# Nanobody mutations against a Janthinobacterium plastocyanin-like domain

The binder covers a patch of short strand segments, adjoining loops and a little helix on a plastocyanin-like domain-containing protein from Janthinobacterium. The surface mixes small nonpolar side chains with polar and charged ones. All structures and binding effects here are computed, and none has been measured.

Target sequence: MALAIAQRKIADKPLTVRIKQHDTITLDWTTDEIVNIHLHGYDQLLTVKPGETNAMRINAAVQGRFPVSAHGYGAQAEGKGKQHKHHRETPLMYLEVLPR

Starting nanobody (VHH): QVQLVETGGGLVQPGGSLKLSCAASGSDGSFFLVGWYRQAPGKQRELVATMNSRGYTYSEDSVKGRFTISRDNAKNTVYLQMNSLKPEDTAVYYCNARSFGGRGENYWGQGTQVTVSS

Structure prediction before any mutation:
Amino acid sequence: MALAIAQRKIADKPLTVRIKQHDTITLDWTTDEIVNIHLHGYDQLLTVKPGETNAMRINAAVQGRFPVSAHGYGAQAEGKGKQHKHHRETPLMYLEVLPR
Amino acid sequence: QVQLVETGGGLVQPGGSLKLSCAASGSDGSFFLVGWYRQAPGKQRELVATMNSRGYTYSEDSVKGRFTISRDNAKNTVYLQMNSLKPEDTAVYYCNARSFGGRGENYWGQGTQVTVSS
């Protein structure tokens, strides 16, 4: 499933991606600036670089509704040891895992 | 139709500099990402540097500090300033412009040869 981050949001309007428990899904991420993303609940962390496609593979063992959030963009995403004043989580989408 | 044309390639000695240009024409202004890629003989095309519509730049570690992407919006032109060139930088350099969303358009120039040789 292709997901593009542009201007710090997904260009298409996927508010929630719904799958069934024990499904396997691959999210193919692209971006217009470097970003660290986190799928909560499955502890999937991914750095997405501009100009590349980065895959997030999920084996959906746990039911629930889980945010996918950005933990930083640009220099914050690169983790260059600079102190930043605040950490901001911005949900990009939700993964919803339904009963089979 | 969108066209991208690269210029500025050539032969240069190690330690030298070149500035590449990528002129865009026929654009409807939907590009969120512009960039430079390169392909050495027998190798896969690799990312060099990008710039998004907000001016954020990203460069690969192999060129960071030596190469600088920039643009001139009035000329609809993207640049790559290449300093401290090494033989390993020898490649065909391609300009790329991308749109994100449902259409997923991805435009490439024809490439310009850069040769770094003593």

Residues are numbered sequentially along each chain, without an antibody numbering scheme. In the starting model, the binder's Leu33, Thr50 and Tyr58 gather around the target's Pro50, while binder Asn52 and Tyr37 hydrogen-bond to the backbone of target Asp32 and Gly51, respectively. Phe100, in CDR3, lies across the target's Ala4, Ala6, Thr30 and Thr31. Each design is made from, and compared with, the best design so far.

## Arginine 54 to aspartate

With arginine 54 to aspartate, the binder is predicted to hold the target about as firmly. This CDR2 arginine forms a salt bridge with the target's Glu33 but also sits near the like-charged Arg8. Aspartate makes no steady contact, so losing an attraction and a repulsion together may roughly cancel. The mutation is not kept.

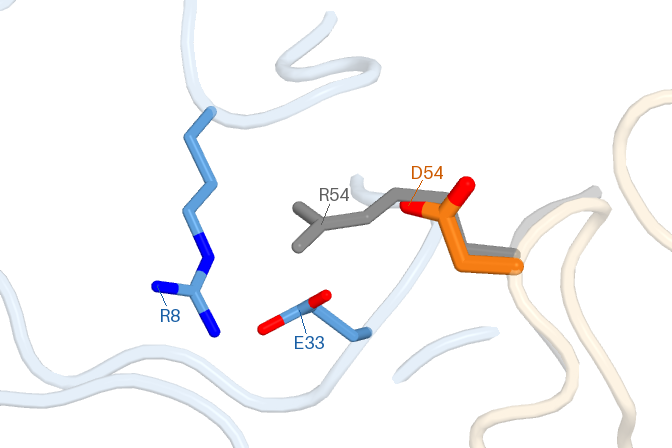
Arginine 54 to aspartate near target Arg8 and Glu33, with the old side chain in gray, the new one in orange and target residues in blue. Throughout, dashed lines are the polar contacts of just the one model drawn; the text follows the consensus of the predictions, so the two can differ.

## Threonine 50 to serine

Predicted engagement of the target wanes with threonine 50 to serine. The CDR2 threonine rests against the target's Pro50, and the variant has no reliable modelled placement. Serine keeps the hydroxyl but lacks the methyl group, which suggests that this small nonpolar contact matters. Threonine stays.

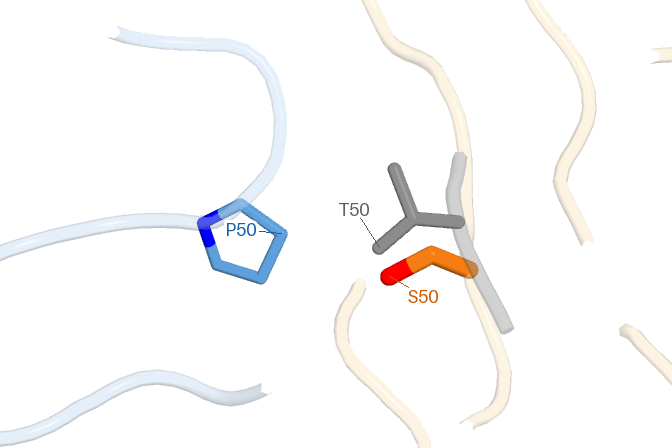
Threonine 50 to serine beside target Pro50.

## Phenylalanine 32 to glutamine

Changing phenylalanine 32 to glutamine does essentially nothing to predicted binding. The CDR1 ring only grazes the target's Asp32, whereas glutamine lies against Ala6. Trading one modest contact for another apparently gains little, and the mutation is dropped.

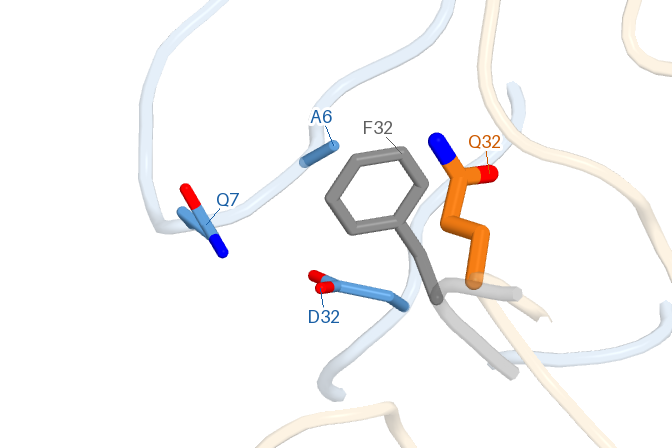
Phenylalanine 32 to glutamine with target Ala6, Gln7 and Asp32.

## Serine 53 to glycine

Serine 53 to glycine is likely a wash. Neither residue makes steady contact with the target from this CDR2 position, so the side chain seems to have little to lose. The starting design remains the reference.

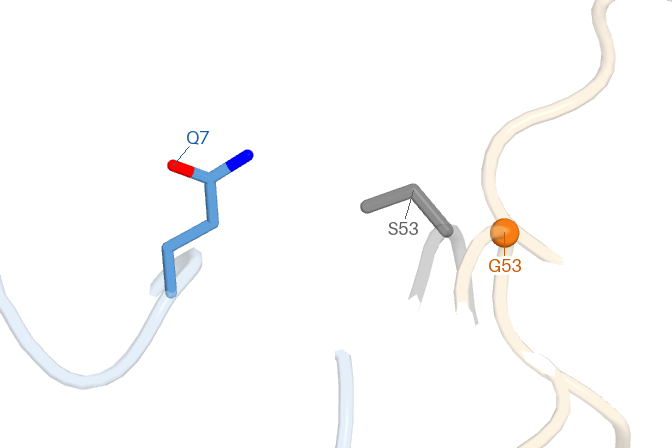
Serine 53 to glycine near target Gln7.

## Arginine 98 to tyrosine

With arginine 98 to tyrosine, the binder is expected to hold the target less firmly. The CDR3 arginine only brushes the target's Gly51 and Glu52, yet the variant cannot be placed with confidence. Such faint contacts do not explain the loss, though a rigid ring may fit poorly where a flexible chain sits. Arginine is retained.

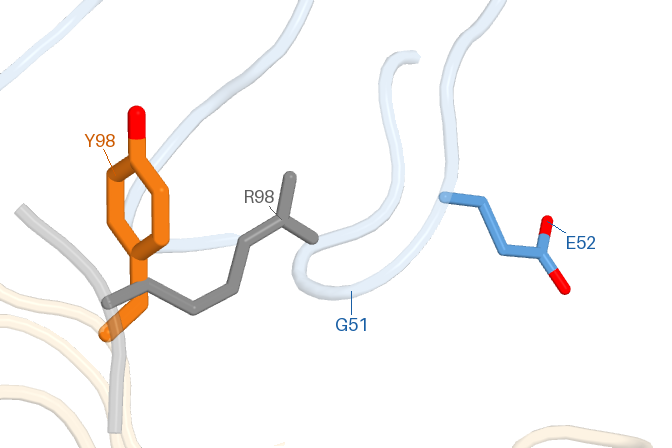
Arginine 98 to tyrosine near target Gly51 and Glu52.

## Leucine 33 to glycine

Modelled engagement weakens with leucine 33 to glycine. Leucine reaches from CDR1 to the target's Asp32 and Pro50, and without it no dependable binding arrangement emerges. Glycine probably leaves a gap between those target loops and may also loosen CDR1. The mutation is set aside.

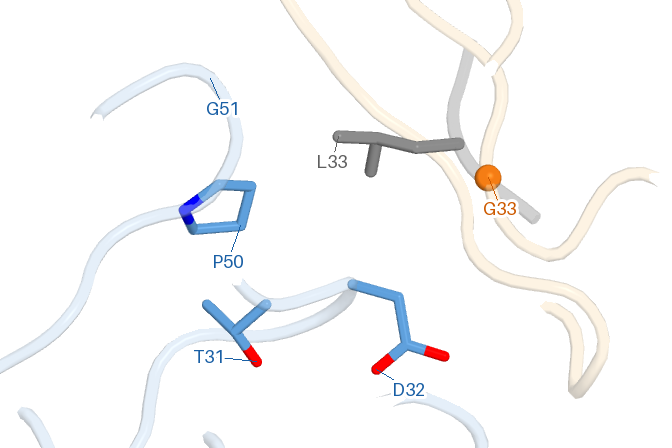
Leucine 33 to glycine with target Thr31, Asp32, Pro50 and Gly51.

## Arginine 54 to glutamine

Changing arginine 54 to glutamine improves predicted binding. Both the salt bridge to the target's Glu33 and the repulsion from Arg8 disappear, and glutamine makes no steady contact. Aspartate removes the same interactions without benefit, so the contacts alone do not explain the gain. Possibly a neutral residue best suits a spot near both charges. This becomes the best design so far.

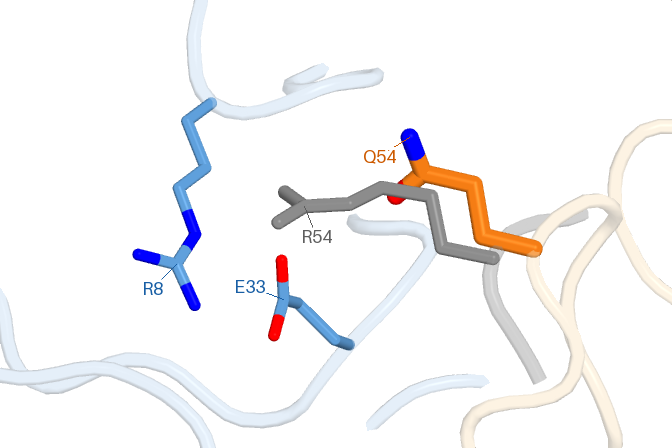
Arginine 54 to glutamine near target Arg8 and Glu33.

## Tyrosine 56 to arginine

Tyrosine 56 to arginine is likely an improvement. The CDR2 tyrosine leans on the target's Glu33, while arginine forms a salt bridge with it, despite coming close to Arg8. Elsewhere, binder Phe32 now meets target Ala6 and Thr31, and binder Gln54 meets Gln7. The gain may come from the charge pair, the closer seating of these loops, or both. The mutation is carried forward.

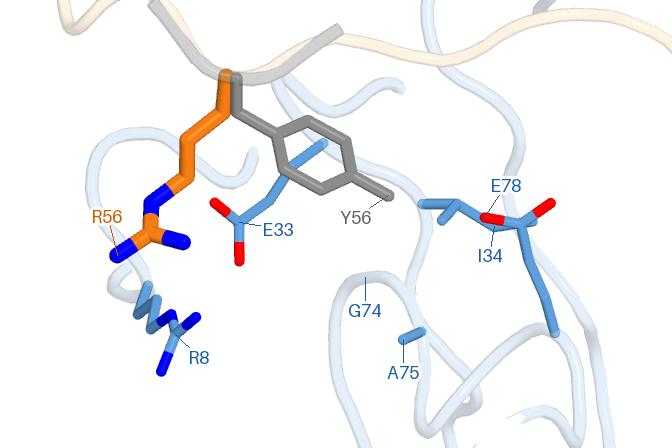
Tyrosine 56 to arginine with target Arg8, Glu33, Ile34, Gly74, Ala75 and Glu78.

## Aspartate 28 to isoleucine, phenylalanine 32 to methionine, leucine 33 to tyrosine and asparagine 106 to glutamine

With these four mutations, the binder is predicted to hold the target more firmly. In CDR1, flexible Met32 keeps phenylalanine's contacts with target Ala6, Thr31 and Asp32 and extends to Ala4. Tyr33 gives up leucine's contacts with target Asp32 and Pro50 to lie against Gly51 and hydrogen-bond to its backbone, which glycine leaves accessible. Binder positions 28 and 106 make no steady contact before or after.

Binder Tyr37 also settles against target Gly51, while binder Asn52 and Arg98 gain hydrogen bonds to target Asp32 and Thr30, respectively. No single mutation can be credited, and all four are kept.

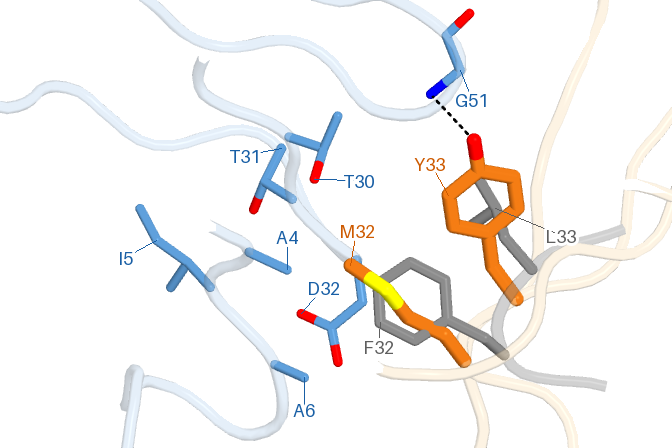
Phenylalanine 32 to methionine and leucine 33 to tyrosine with target Ala4, Ile5, Ala6, Thr30, Thr31, Asp32 and Gly51.

## Tyrosine 33 to leucine, glutamine 54 to arginine, glycine 102 to proline and arginine 103 to asparagine

Predicted engagement by this variant persists about unchanged. Leu33 trades the bond to target Gly51 for packing against Asp32 and Pro50, and Arg54 adds a hydrogen bond to target Gln7. In CDR3, Pro102 rests on target Ala2 and Leu3, which glycine only skims, while position 103 still just grazes Ala2. Binder Met32 loses target Ala4 and Thr31, and binder Asn52 loses its bond to the Asp32 side chain. Gains and losses may offset each other, and none of the mutations is kept.

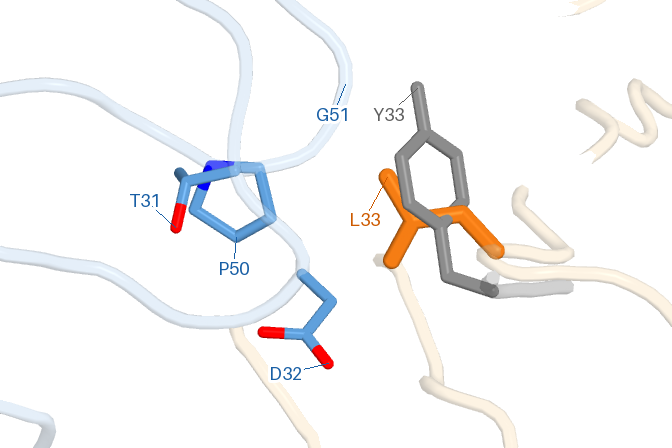
Tyrosine 33 to leucine with target Thr31, Asp32, Pro50 and Gly51.

## Tyrosine 58 to arginine

Changing tyrosine 58 to arginine greatly reduces predicted binding. The CDR2 tyrosine lies against the target's Ile34, Pro50 and Glu78, and the variant finds no convincing placement. Although arginine could in principle pair with Glu78, it probably cannot replace a broad ring against isoleucine and proline. Tyrosine stays.

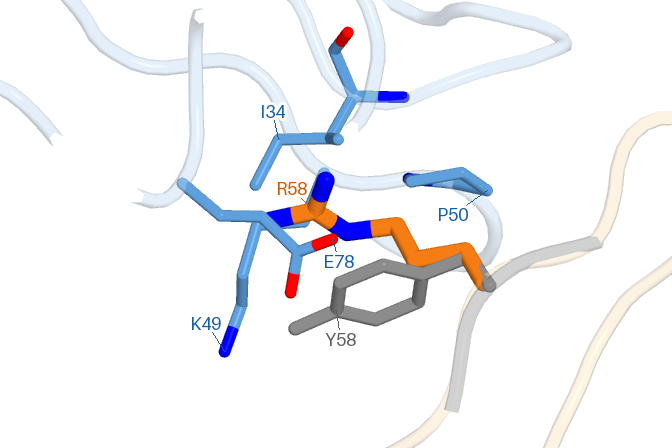
Tyrosine 58 to arginine, laid onto the earlier design's pose, with target Ile34, Lys49, Pro50 and Glu78.

## Asparagine 52 to leucine

Asparagine 52 to leucine is likely a major setback. This CDR2 asparagine nestles against the target's Asp32 and hydrogen-bonds to both its backbone and its side chain. The variant's position on the target is uncertain. Leucine is similar in size but has no polar group, so the missing hydrogen bonds are the probable cause. Asparagine is retained.

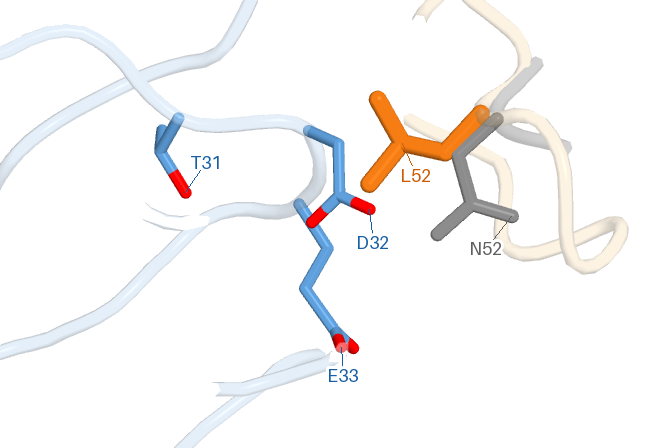
Asparagine 52 to leucine, laid onto the earlier design's pose, with target Thr31, Asp32 and Glu33.

## Serine 53 to threonine

With serine 53 to threonine, the binder is expected to hold the target about as firmly. Threonine hydrogen-bonds to the target's Gln7, which serine now only brushes. Binder Tyr33 gains contact with target Asp32, but it and binder Tyr37 stop packing against Gly51, and framework Glu60 loses a salt bridge to target Lys49. The new bond brings no evident net gain, so serine stays.

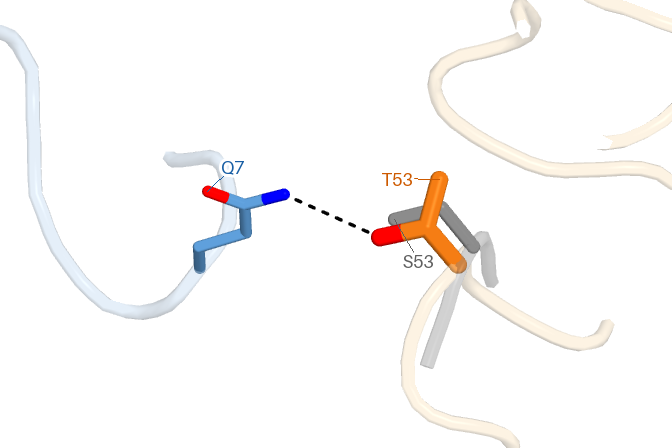
Serine 53 to threonine beside target Gln7.

## Asparagine 52 to serine, serine 53 to glutamate, tyrosine 58 to isoleucine and arginine 98 to leucine

Predicted engagement by this variant falls sharply, and no trustworthy complex emerges. The mutations shorten the binder's partner for target Asp32, put a charge near Gln7, remove the ring against Ile34 and Pro50, and take away the side chain bonded to Thr30. Binder positions 52, 58 and 98 are each sensitive to other substitutions, but the loss cannot be divided among these four. The set is discarded.

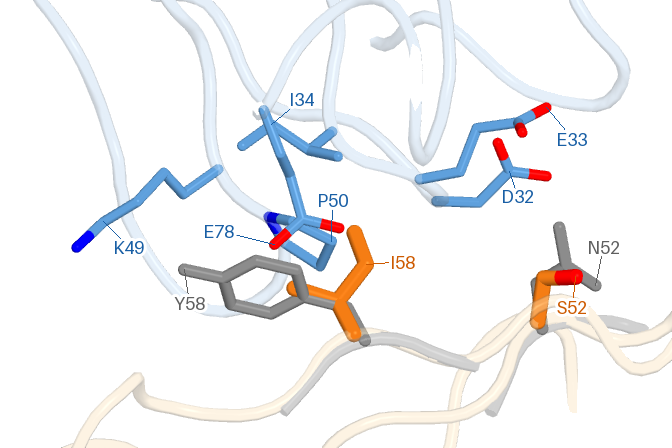
Tyrosine 58 to isoleucine and asparagine 52 to serine, laid onto the earlier design's pose, with target Asp32, Glu33, Ile34, Lys49, Pro50 and Glu78.

## Methionine 32 to alanine, tyrosine 33 to valine, glutamine 54 to arginine and arginine 56 to tyrosine

Together these mutations strongly reduce predicted binding. Ala32 only grazes target Asp32 and misses Ala4, Ala6 and Thr31, while Val33 touches Asp32 but loses Gly51. Arg54 has less contact with target Gln7 than glutamine does. Tyr56 lies on target Glu33 and Gly74, replacing an arginine that by now sits near Arg8 without its earlier salt bridge.

Binder Asn52 also loses its bond to the Asp32 side chain, and binder Arg98 leaves Thr30. Shrinking the CDR1 side chains plausibly hollows out the interface, though the CDR2 reversions may contribute. None is kept.

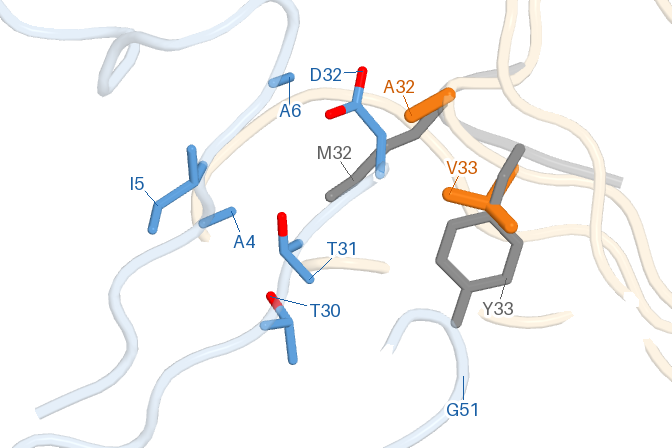
Methionine 32 to alanine and tyrosine 33 to valine with target Ala4, Ile5, Ala6, Thr30, Thr31, Asp32 and Gly51.

## Asparagine 52 to tyrosine, tyrosine 58 to tryptophan, phenylalanine 100 to tyrosine and arginine 103 to valine

This combination is likely a severe setback, and the variant cannot be positioned reliably. Larger rings replace the binder residues fitted against target Asp32 and against Ile34, Pro50 and Glu78. The ring on target Ala6 gains a hydroxyl, and valine replaces an arginine that only skims Ala2. Crowding in CDR2 is a reasonable guess, but no mutation is isolated. The best design so far stands.

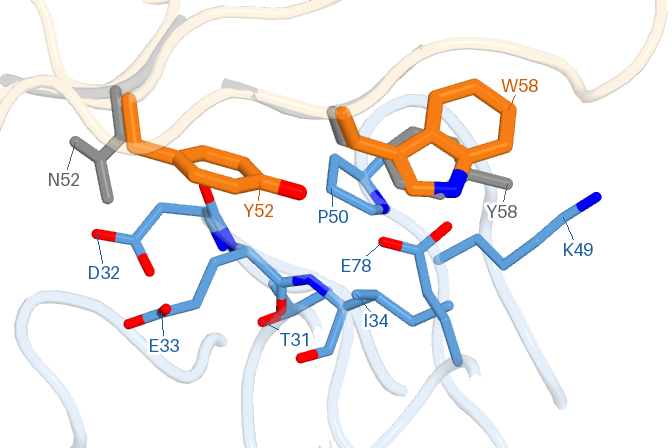
Asparagine 52 to tyrosine and tyrosine 58 to tryptophan, laid onto the earlier design's pose, with target Thr31, Asp32, Glu33, Ile34, Lys49, Pro50 and Glu78.

## Arginine 98 to tyrosine, with Met32 and Tyr33 in place

With arginine 98 to tyrosine in this background, the binder is predicted to hold the target far less firmly. Arginine now lies against the target's Thr30 and hydrogen-bonds to it, whereas tyrosine hardly reaches it. Binder Tyr33 shifts its packing from target Gly51 to Asp32, binder Tyr37 loses its bond to Gly51, and binder Met32 leaves Ala4. The ring seems to unsettle its neighbors, which could also account for the earlier loss. Arginine stays.

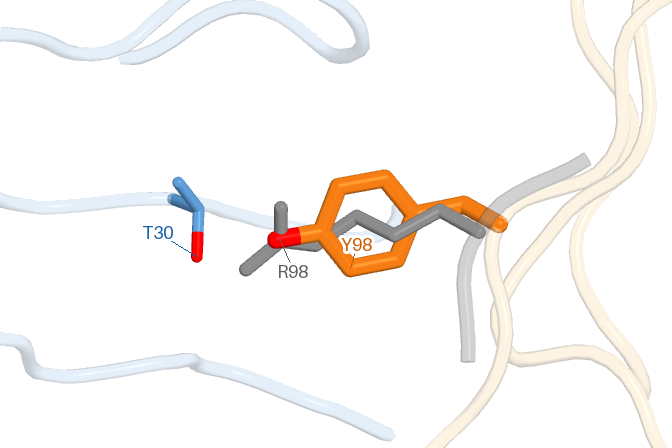
Arginine 98 to tyrosine beside target Thr30.

## The best design and what the target wants

The best design overall carries aspartate 28 to isoleucine, phenylalanine 32 to methionine, leucine 33 to tyrosine, arginine 54 to glutamine, tyrosine 56 to arginine and asparagine 106 to glutamine. Its predicted binding is far better than that of the start, and its interface is modelled with confidence.

Final sequence: QVQLVETGGGLVQPGGSLKLSCAASGSIGSFMYVGWYRQAPGKQRELVATMNSQGRTYSEDSVKGRFTISRDNAKNTVYLQMNSLKPEDTAVYYCNARSFGGRGEQYWGQGTQVTVSS

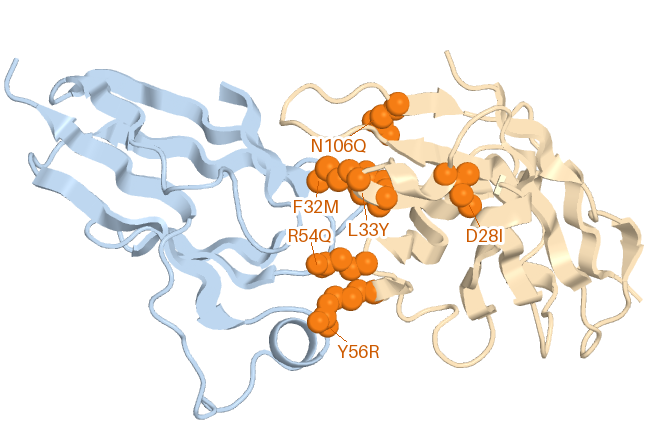
The whole final complex, with the target in pale blue, the binder in pale orange and side chains that differ from the start as orange spheres.

The predictions favor a binder that closely fits the target's Asp32 and Pro50 loops. On the binder, that means asparagine at 52 to hydrogen-bond with Asp32, threonine at 50 and tyrosine at 58 to cover Pro50, and arginine at 98 to reach Thr30. Position 33 appears to need a substantial side chain, either tyrosine joining binder Tyr37 at target Gly51 or leucine spanning Asp32 and Pro50. Methionine at 32 suits the target's Ala4, Ala6 and Thr31, although it is tested only in combination.

Near the target's Arg8 and Glu33, the models prefer glutamine at binder position 54 and arginine at 56, while position 53 tolerates small residues. Framework Glu60 and Lys64 pair with target Lys49 and Glu78, but their importance is untested. The predictions argue against trimming binder positions 33 and 50, removing the polar amide at 52, replacing the ring at 58 with arginine, or putting tyrosine at 98.